# Interface substitutions in a minibinder against BdrN

A leucine at the very end of the target chain, from the bacterial protein BdrN, lay against two helices of the starting minibinder. Every structure and binding outcome described here was computationally predicted, and none was measured.

Target sequence: MADVSPSWKDWHCYRNPLRVYSPDFDILVSYFNEVYPIIDASDNTERDRFDVCFDNWIKKDYWIKIIHNIEVDLINSSKDEQEFLNTFITWIKEALQHTSVIVVEGNL

Starting binder: QDLEALAQIARIDALGSREEQRRLLVSILRRYKAIVRASPDPELRQRYRRRGRQIYERFEPIFYQGATIDSRPAAAARRAAQ

Computed backbone of the complex, before any changes:
Amino acid sequence: MADVSPSWKDWHCYRNPLRVYSPDFDILVSYFNEVYPIIDASDNTERDRFDVCFDNWIKKDYWIKIIHNIEVDLINSSKDEQEFLNTFITWIKEALQHTSVIVVEGNL
Amino acid sequence: QDLEALAQIARIDALGSREEQRRLLVSILRRYKAIVRASPDPELRQRYRRRGRQIYERFEPIFYQGATIDSRPAAAARRAAQ
Repeated sequence: MADVSPSWKDWHCYRNPLRVYSPDFDILVSYFNEVYPIIDASDNTERDRFDVCFDNWIKKDYWIKIIHNIEVDLINSSKDEQEFLNTFITWIKEALQHTSVIVVEGNL
Repeated sequence: QDLEALAQIARIDALGSREEQRRLLVSILRRYKAIVRASPDPELRQRYRRRGRQIYERFEPIFYQGATIDSRPAAAARRAAQ
């Protein structure tokens, strides 16, 4: 039985990245910061807040909180925000069936 | 105040167009991101993250903001999960 560990070369074969831009991204940053500080999965160090310019390796337990906080707010969000947030949490929930970490990479 | 960031701000103000300013700032932040990705030294990583955060916050209106969200660590796990 071949032991195939994911590698930098292989991740393109098994991922479907989600690209998010402002103003939608600005909405997400608030929710990300609500779960900070976190232990970043890349190096197990504590991070004090979400870094919009760097990689954020966010573990599943933190994502569950992010999703919960978004879901609590949905009914009070505008129609456009609801559409975006529902799309986002649907993508995250699907990804969490297959991974324990989701990376948010700042667009630089 | 981070003196390196202030010096970079002074150089940016001398550029003739917003597009040139954006390209310089993006190149600086990409360099910092590369340093953070490559460095084994936690203090160096924290230093450059702090510097990048300061530049971003100072020049936030000039950037086209966004992110790529990616499930890279679980590429193999997207198989049937059984």

Binder helices 2 and 3 surrounded target Phe54 and the terminal Leu108, while a binder strand, Gly66 to Asp70, paired with the target backbone on both sides. Each mutant was made from the best design at that point, termed the parent.

## The strand's end and the helical face

Taken together, arginine 72 to lysine and alanine 76 to serine appeared to favor predicted binding. Loop residue 72 traded packing against target Trp11 for a marginal contact with Thr99, and Ser76 in helix 4 had no stable partner. Binder Lys33 gained contact with target Leu108, but the local changes did not explain the improvement. This mutant became the parent.

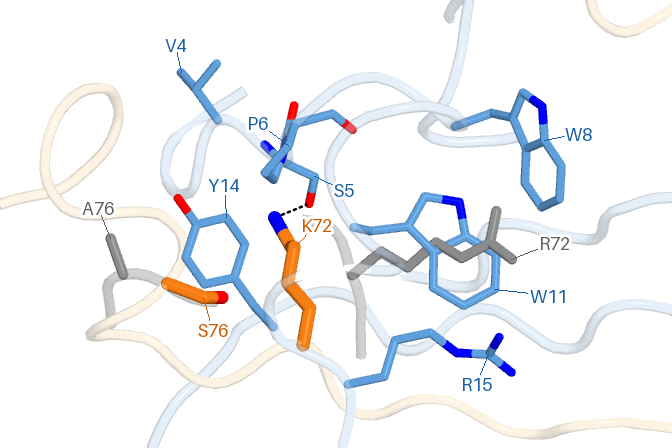
Arginine 72 to lysine and alanine 76 to serine, with old side chains gray, new ones orange, and target residues, including Pro6, Trp11 and Tyr14, blue. Dashes in these pictures mark polar contacts in a single prediction; the text counts only contacts that most of the models share.

Against the parent, arginine 45 to lysine with aspartate 70 to threonine likely lost on predicted binding. Two salt bridges disappeared, from position 45 in helix 3 to target Asp43 and from position 70 to target Arg15. Neutral Thr70 kept the strand pairing and met target Pro17, apparently too little compensation.

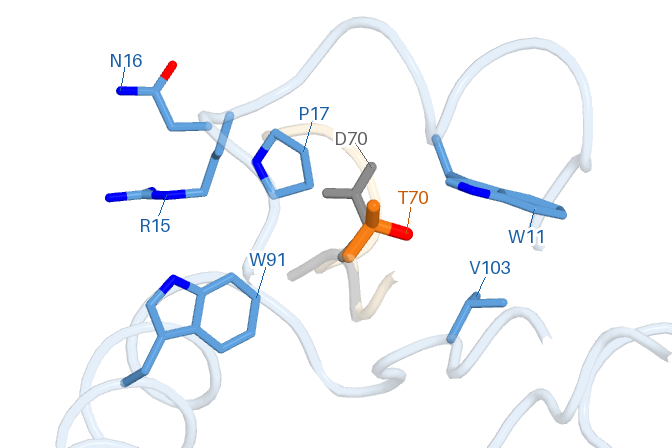
Aspartate 70 to threonine, with target Arg15, Pro17 and Val103.

Following tyrosine 32 to aspartate and arginine 45 to lysine, predicted binding was greatly reduced. Tyr32 in helix 2 had rested against target Phe54, which Asp32 scarcely reached, and Lys45 lost the bridge to target Asp43. A small carboxylate probably covered the aromatic ring poorly, although neither substitution was tested alone.

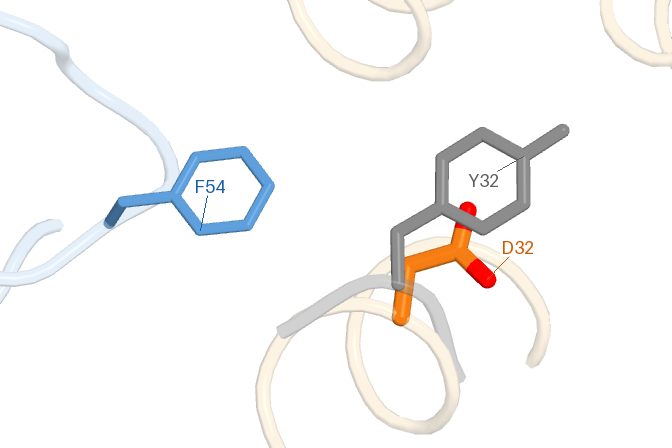
Tyrosine 32 to aspartate, beside target Phe54.

As a pair, aspartate 70 to glutamate and lysine 72 to aspartate appeared to favor predicted binding strongly. The longer Glu70 exchanged the bridge to target Arg15 for a hydrogen bond to Asn16 and packing against Pro17, despite nearby Glu105. Asp72 only grazed target Asn16. Binder Thr68, Ile69 and Ser76 also gained contacts, suggesting a better-seated strand. Both substitutions were carried forward.

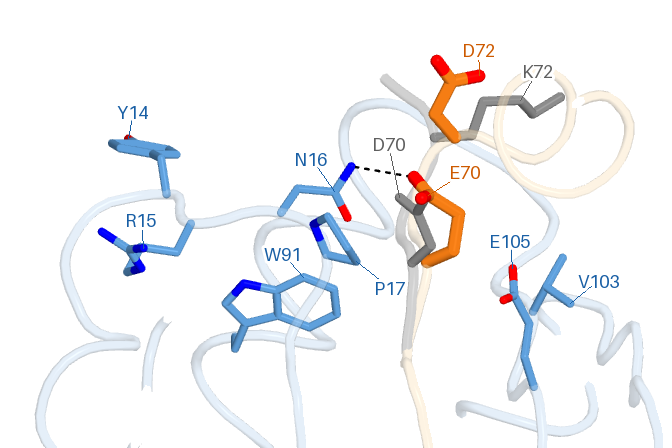
Aspartate 70 to glutamate and lysine 72 to aspartate, with target Arg15, Asn16, Pro17 and Glu105.

Isoleucine 69 to methionine with serine 76 to arginine likely lost heavily to the parent on predicted binding. Met69 stayed in the hydrophobic pocket of target Val20, Phe88, Trp91 and Val104 and reached Phe32. Arg76 traded a hydrogen bond to target Glu105 for a salt bridge to Asp55. Binder Thr68 and Glu70 lost packing, so the longer side chains may have unsettled the strand.

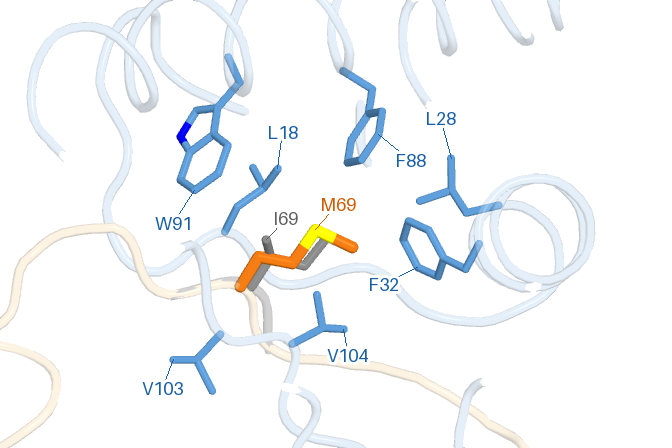
Isoleucine 69 to methionine, among target Leu18, Phe32, Phe88 and Trp91.

After arginine 49 to alanine and glutamate 70 to aspartate, predicted binding fell sharply. In the parent, binder Arg49 lay along target Arg47 and Phe54, and Glu70 reached target Asn16 and Pro17. Shorter side chains might have forfeited these contacts, but the mutant could not be placed reliably.

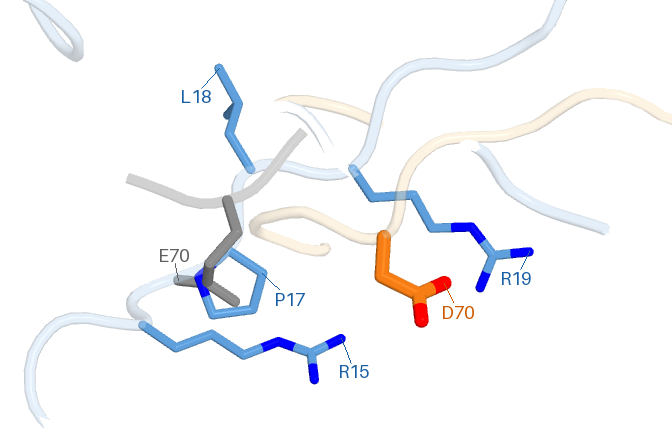
Glutamate 70 to aspartate, with the parent overlaid on the new pose near target Arg15, Pro17 and Arg19.

## The loop before the strand and the charged contacts

In combination, phenylalanine 63 to alanine and glutamine 65 to proline appeared to favor modelled binding. Ala63 largely gave up packing against target Cys53 and Leu108. Pro65 now met that leucine, while keeping contact with target Phe25 and the backbone bond to Ser22. Its ring may have stiffened the loop entering the strand. Both substitutions were retained.

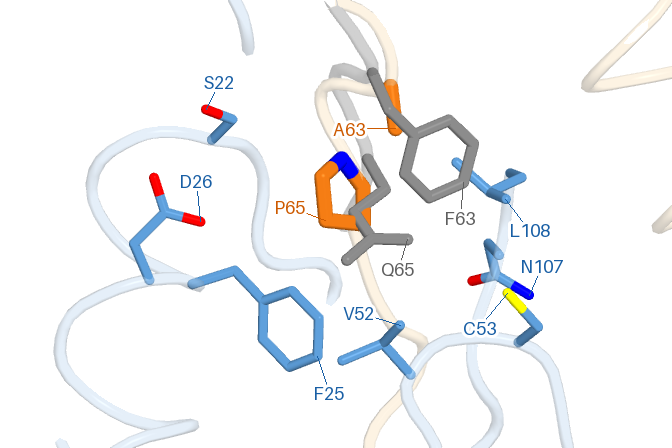
Glutamine 65 to proline and phenylalanine 63 to alanine, with target Ser22, Phe25, Cys53 and Leu108.

Against the new parent, arginine 37 to histidine with arginine 53 to glutamate likely lost on computed binding. His37 offered a hydrogen bond to target Asp55 in place of salt bridges to Asp55 and Glu105. Glu53 lost the bridges to target Asp48 and Asp51, as expected for an acid facing acids.

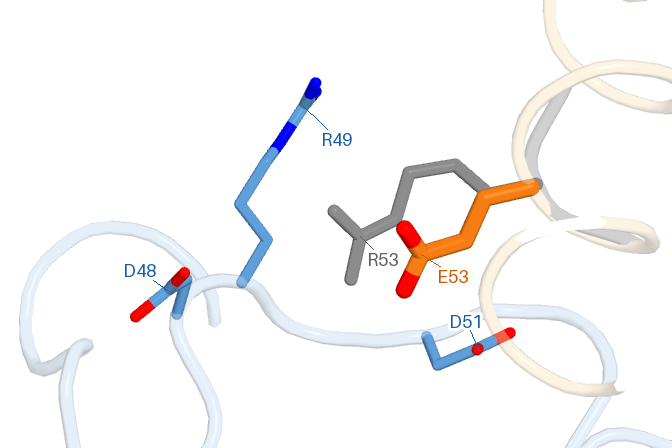
Arginine 53 to glutamate, with target Asp48, Arg49 and Asp51.

Following proline 65 to glutamine and arginine 79 to tyrosine, predicted binding was much reduced. Gln65 kept the backbone bond to target Ser22 but not the packing against Phe25 and Leu108. In helix 4, uncharged Tyr79 lost the salt bridge to target Glu105. Either loss could have contributed.

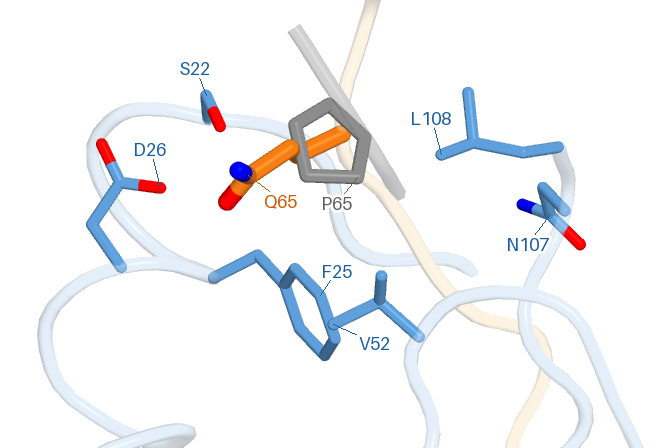
Proline 65 to glutamine, with target Ser22, Phe25 and Leu108.

Together, lysine 33 to tyrosine and tyrosine 64 to alanine appeared to disfavor predicted binding strongly. Tyr33 lay against target Cys53 and Phe54 but lacked lysine's hydrogen bond to the Gly106 backbone, and Ala64 hardly reached target Ser22. Binder Arg37 also lost its bridge to target Glu105. The added aromatic packing apparently could not offset these losses.

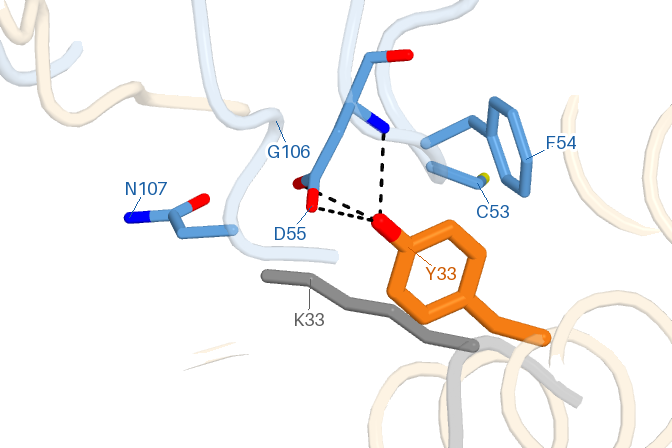
Lysine 33 to tyrosine, with target Cys53, Phe54 and Gly106.

## The strand's side chains and the flanking helices

Against the parent, tyrosine 64 to glutamate with isoleucine 69 to valine likely tied on predicted binding, and the parent was kept. Glu64 only brushed target Ser22, where tyrosine had packed. Val69 lost target Val20 but retained Phe88, Trp91 and Val104, suggesting that a smaller β-branched residue could serve the pocket.

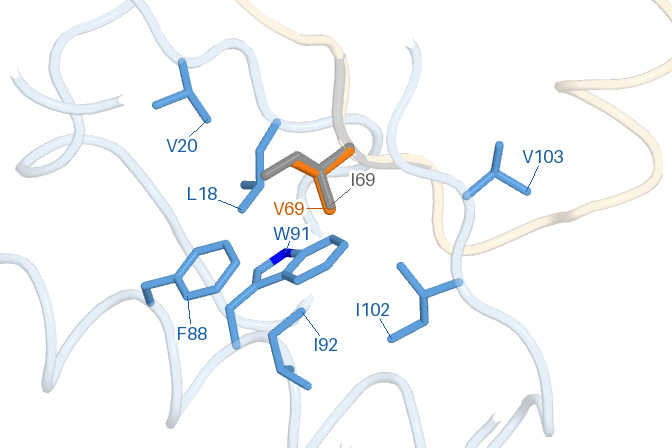
Isoleucine 69 to valine, among target Val20, Phe88 and Trp91.

Following arginine 30 to isoleucine and serine 76 to histidine, predicted binding was essentially unaltered, and neither was retained. Ile30 could not donate arginine's hydrogen bond to the target Leu108 backbone. His76 bonded to target Asp55 instead of Glu105 and added packing against Trp57. Gains and losses may have cancelled.

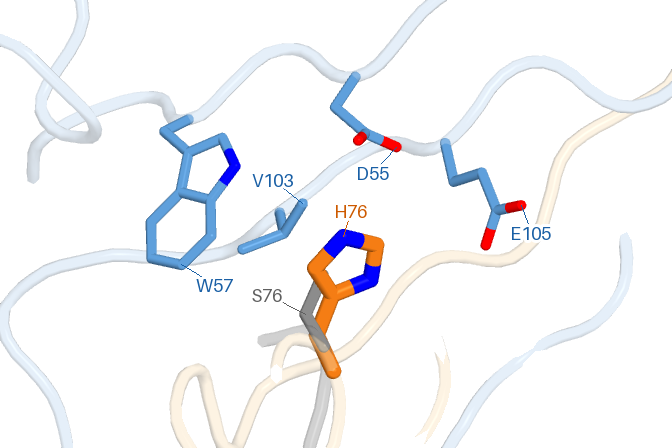
Serine 76 to histidine, with target Asp55, Trp57, Val103 and Glu105.

Taken together, tyrosine 56 to phenylalanine and threonine 68 to valine appeared binding-neutral in the prediction, leaving the parent in place. Phe56 kept target Val52 and Cys53 but lost Leu108. Val68 preserved the backbone pairing with target Glu105 and packed against Arg19 and Asn107 without hydrogen bonding to them. Neither hydroxyl seemed essential.

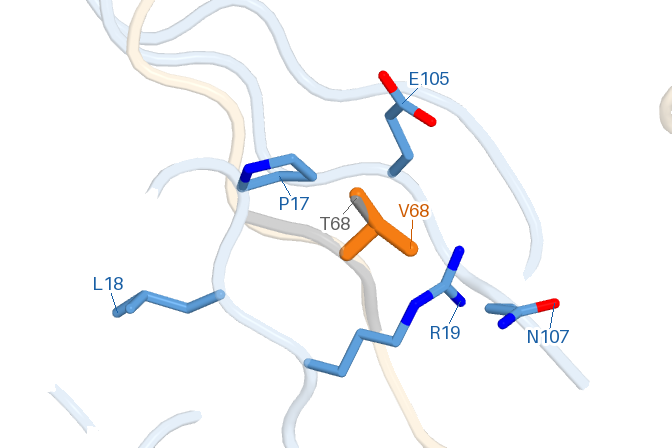
Threonine 68 to valine, with target Pro17, Arg19, Glu105 and Asn107.

## Helix 3 and the entry to the strand

Against the parent, arginine 49 to proline with proline 65 to isoleucine likely lost by a wide margin on predicted binding. Pro49, a poor helix former, lost contact with target Arg47 and Phe54. The binder shifted, placing Ile65 against target Phe88 and Trp91, where Ile69 had sat, which suggested a slipped strand register.

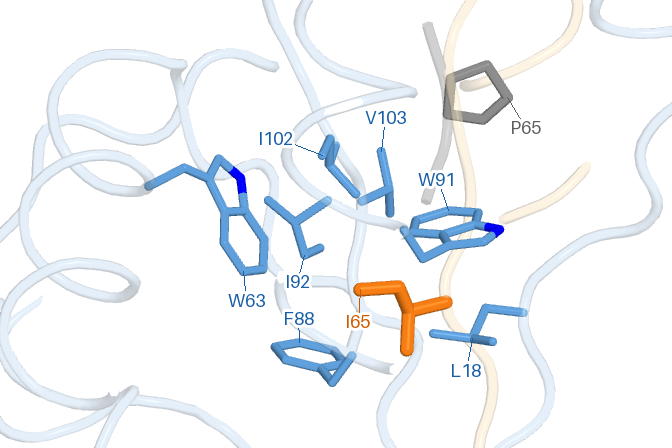
Proline 65 to isoleucine, with the parent overlaid on the new pose near target Trp63, Phe88 and Trp91.

After tyrosine 64 to alanine and alanine 67 to lysine, predicted binding was greatly reduced. The binder moved, and neither position held a stable contact. Ala67 had paired with the target Val20 backbone and nestled against Phe25, where a long, charged side chain probably fitted poorly.

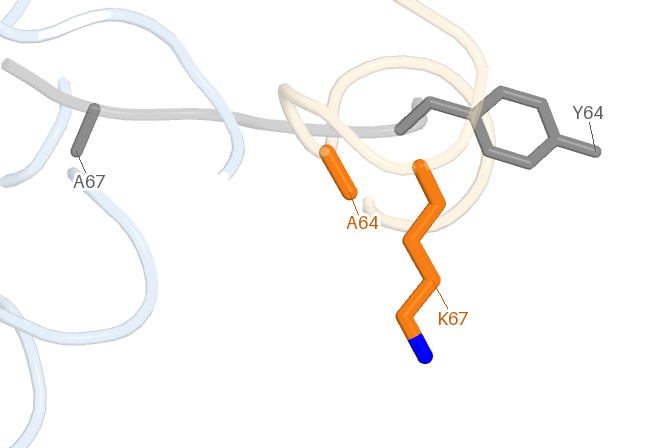
Alanine 67 to lysine and tyrosine 64 to alanine, with the parent overlaid on the new pose and no target residue near enough to draw.

As a pair, tyrosine 64 to valine and alanine 67 to proline appeared to disfavor computed binding strongly. The binder adopted a different pose, with both residues disengaged. Proline lacks an amide hydrogen and plausibly disrupted pairing with target Val20, although lost packing between position 64 and target Ser22 may also have mattered.

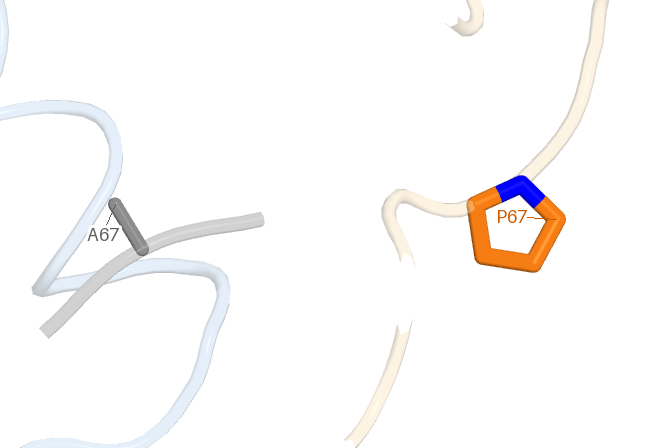
Alanine 67 to proline, with the parent overlaid on the new pose and no target residue within drawing range.

Glycine 52 to methionine with serine 76 to lysine likely fell far behind the parent on predicted binding. Gly52 had skimmed target Phe54, whereas Met52 packed against Cys53. Lys76 formed salt bridges to target Asp55 and Glu105 in place of serine's hydrogen bond. However, binder Tyr32 lost target Phe54, and binder Val26 and Arg30 lost target Leu108, so the added bulk may have displaced helix 2.

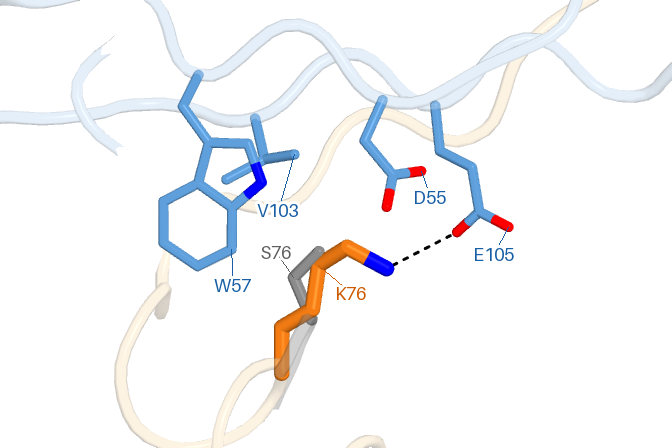
Serine 76 to lysine, with target Asp55, Trp57, Val103 and Glu105.

## The whole interface

The best design, predicted to bind far better than the start, carried phenylalanine 63 to alanine, glutamine 65 to proline, aspartate 70 to glutamate, arginine 72 to aspartate and alanine 76 to serine.

Final binder: QDLEALAQIARIDALGSREEQRRLLVSILRRYKAIVRASPDPELRQRYRRRGRQIYERFEPIAYPGATIESDPAASARRAAQ

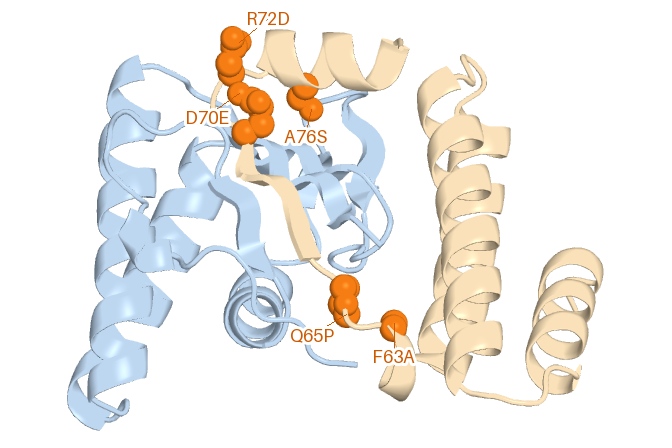
The final complex, with the target pale blue, the binder pale orange and side chains differing from the start as orange spheres.

Because substitutions came in pairs, preferences at single positions remained inferences. The predictions favored a binder strand paired on both sides and entered through Pro65. It carried a small Ala67 beside target Phe25, threonine or valine at 68, isoleucine or valine at 69 against target Phe88 and Trp91, and Glu70 reaching target Asn16.

On the binder helices, the predictions favored Tyr32, Lys33 and Arg49 around target Phe54, and arginines at 37, 45, 53 and 79 facing target carboxylates. Serine or histidine suited position 76. They disfavored mutants with lysine or proline at 67, proline at 49, methionine at 52 or 69, or long basic residues at 76, even where new contacts formed.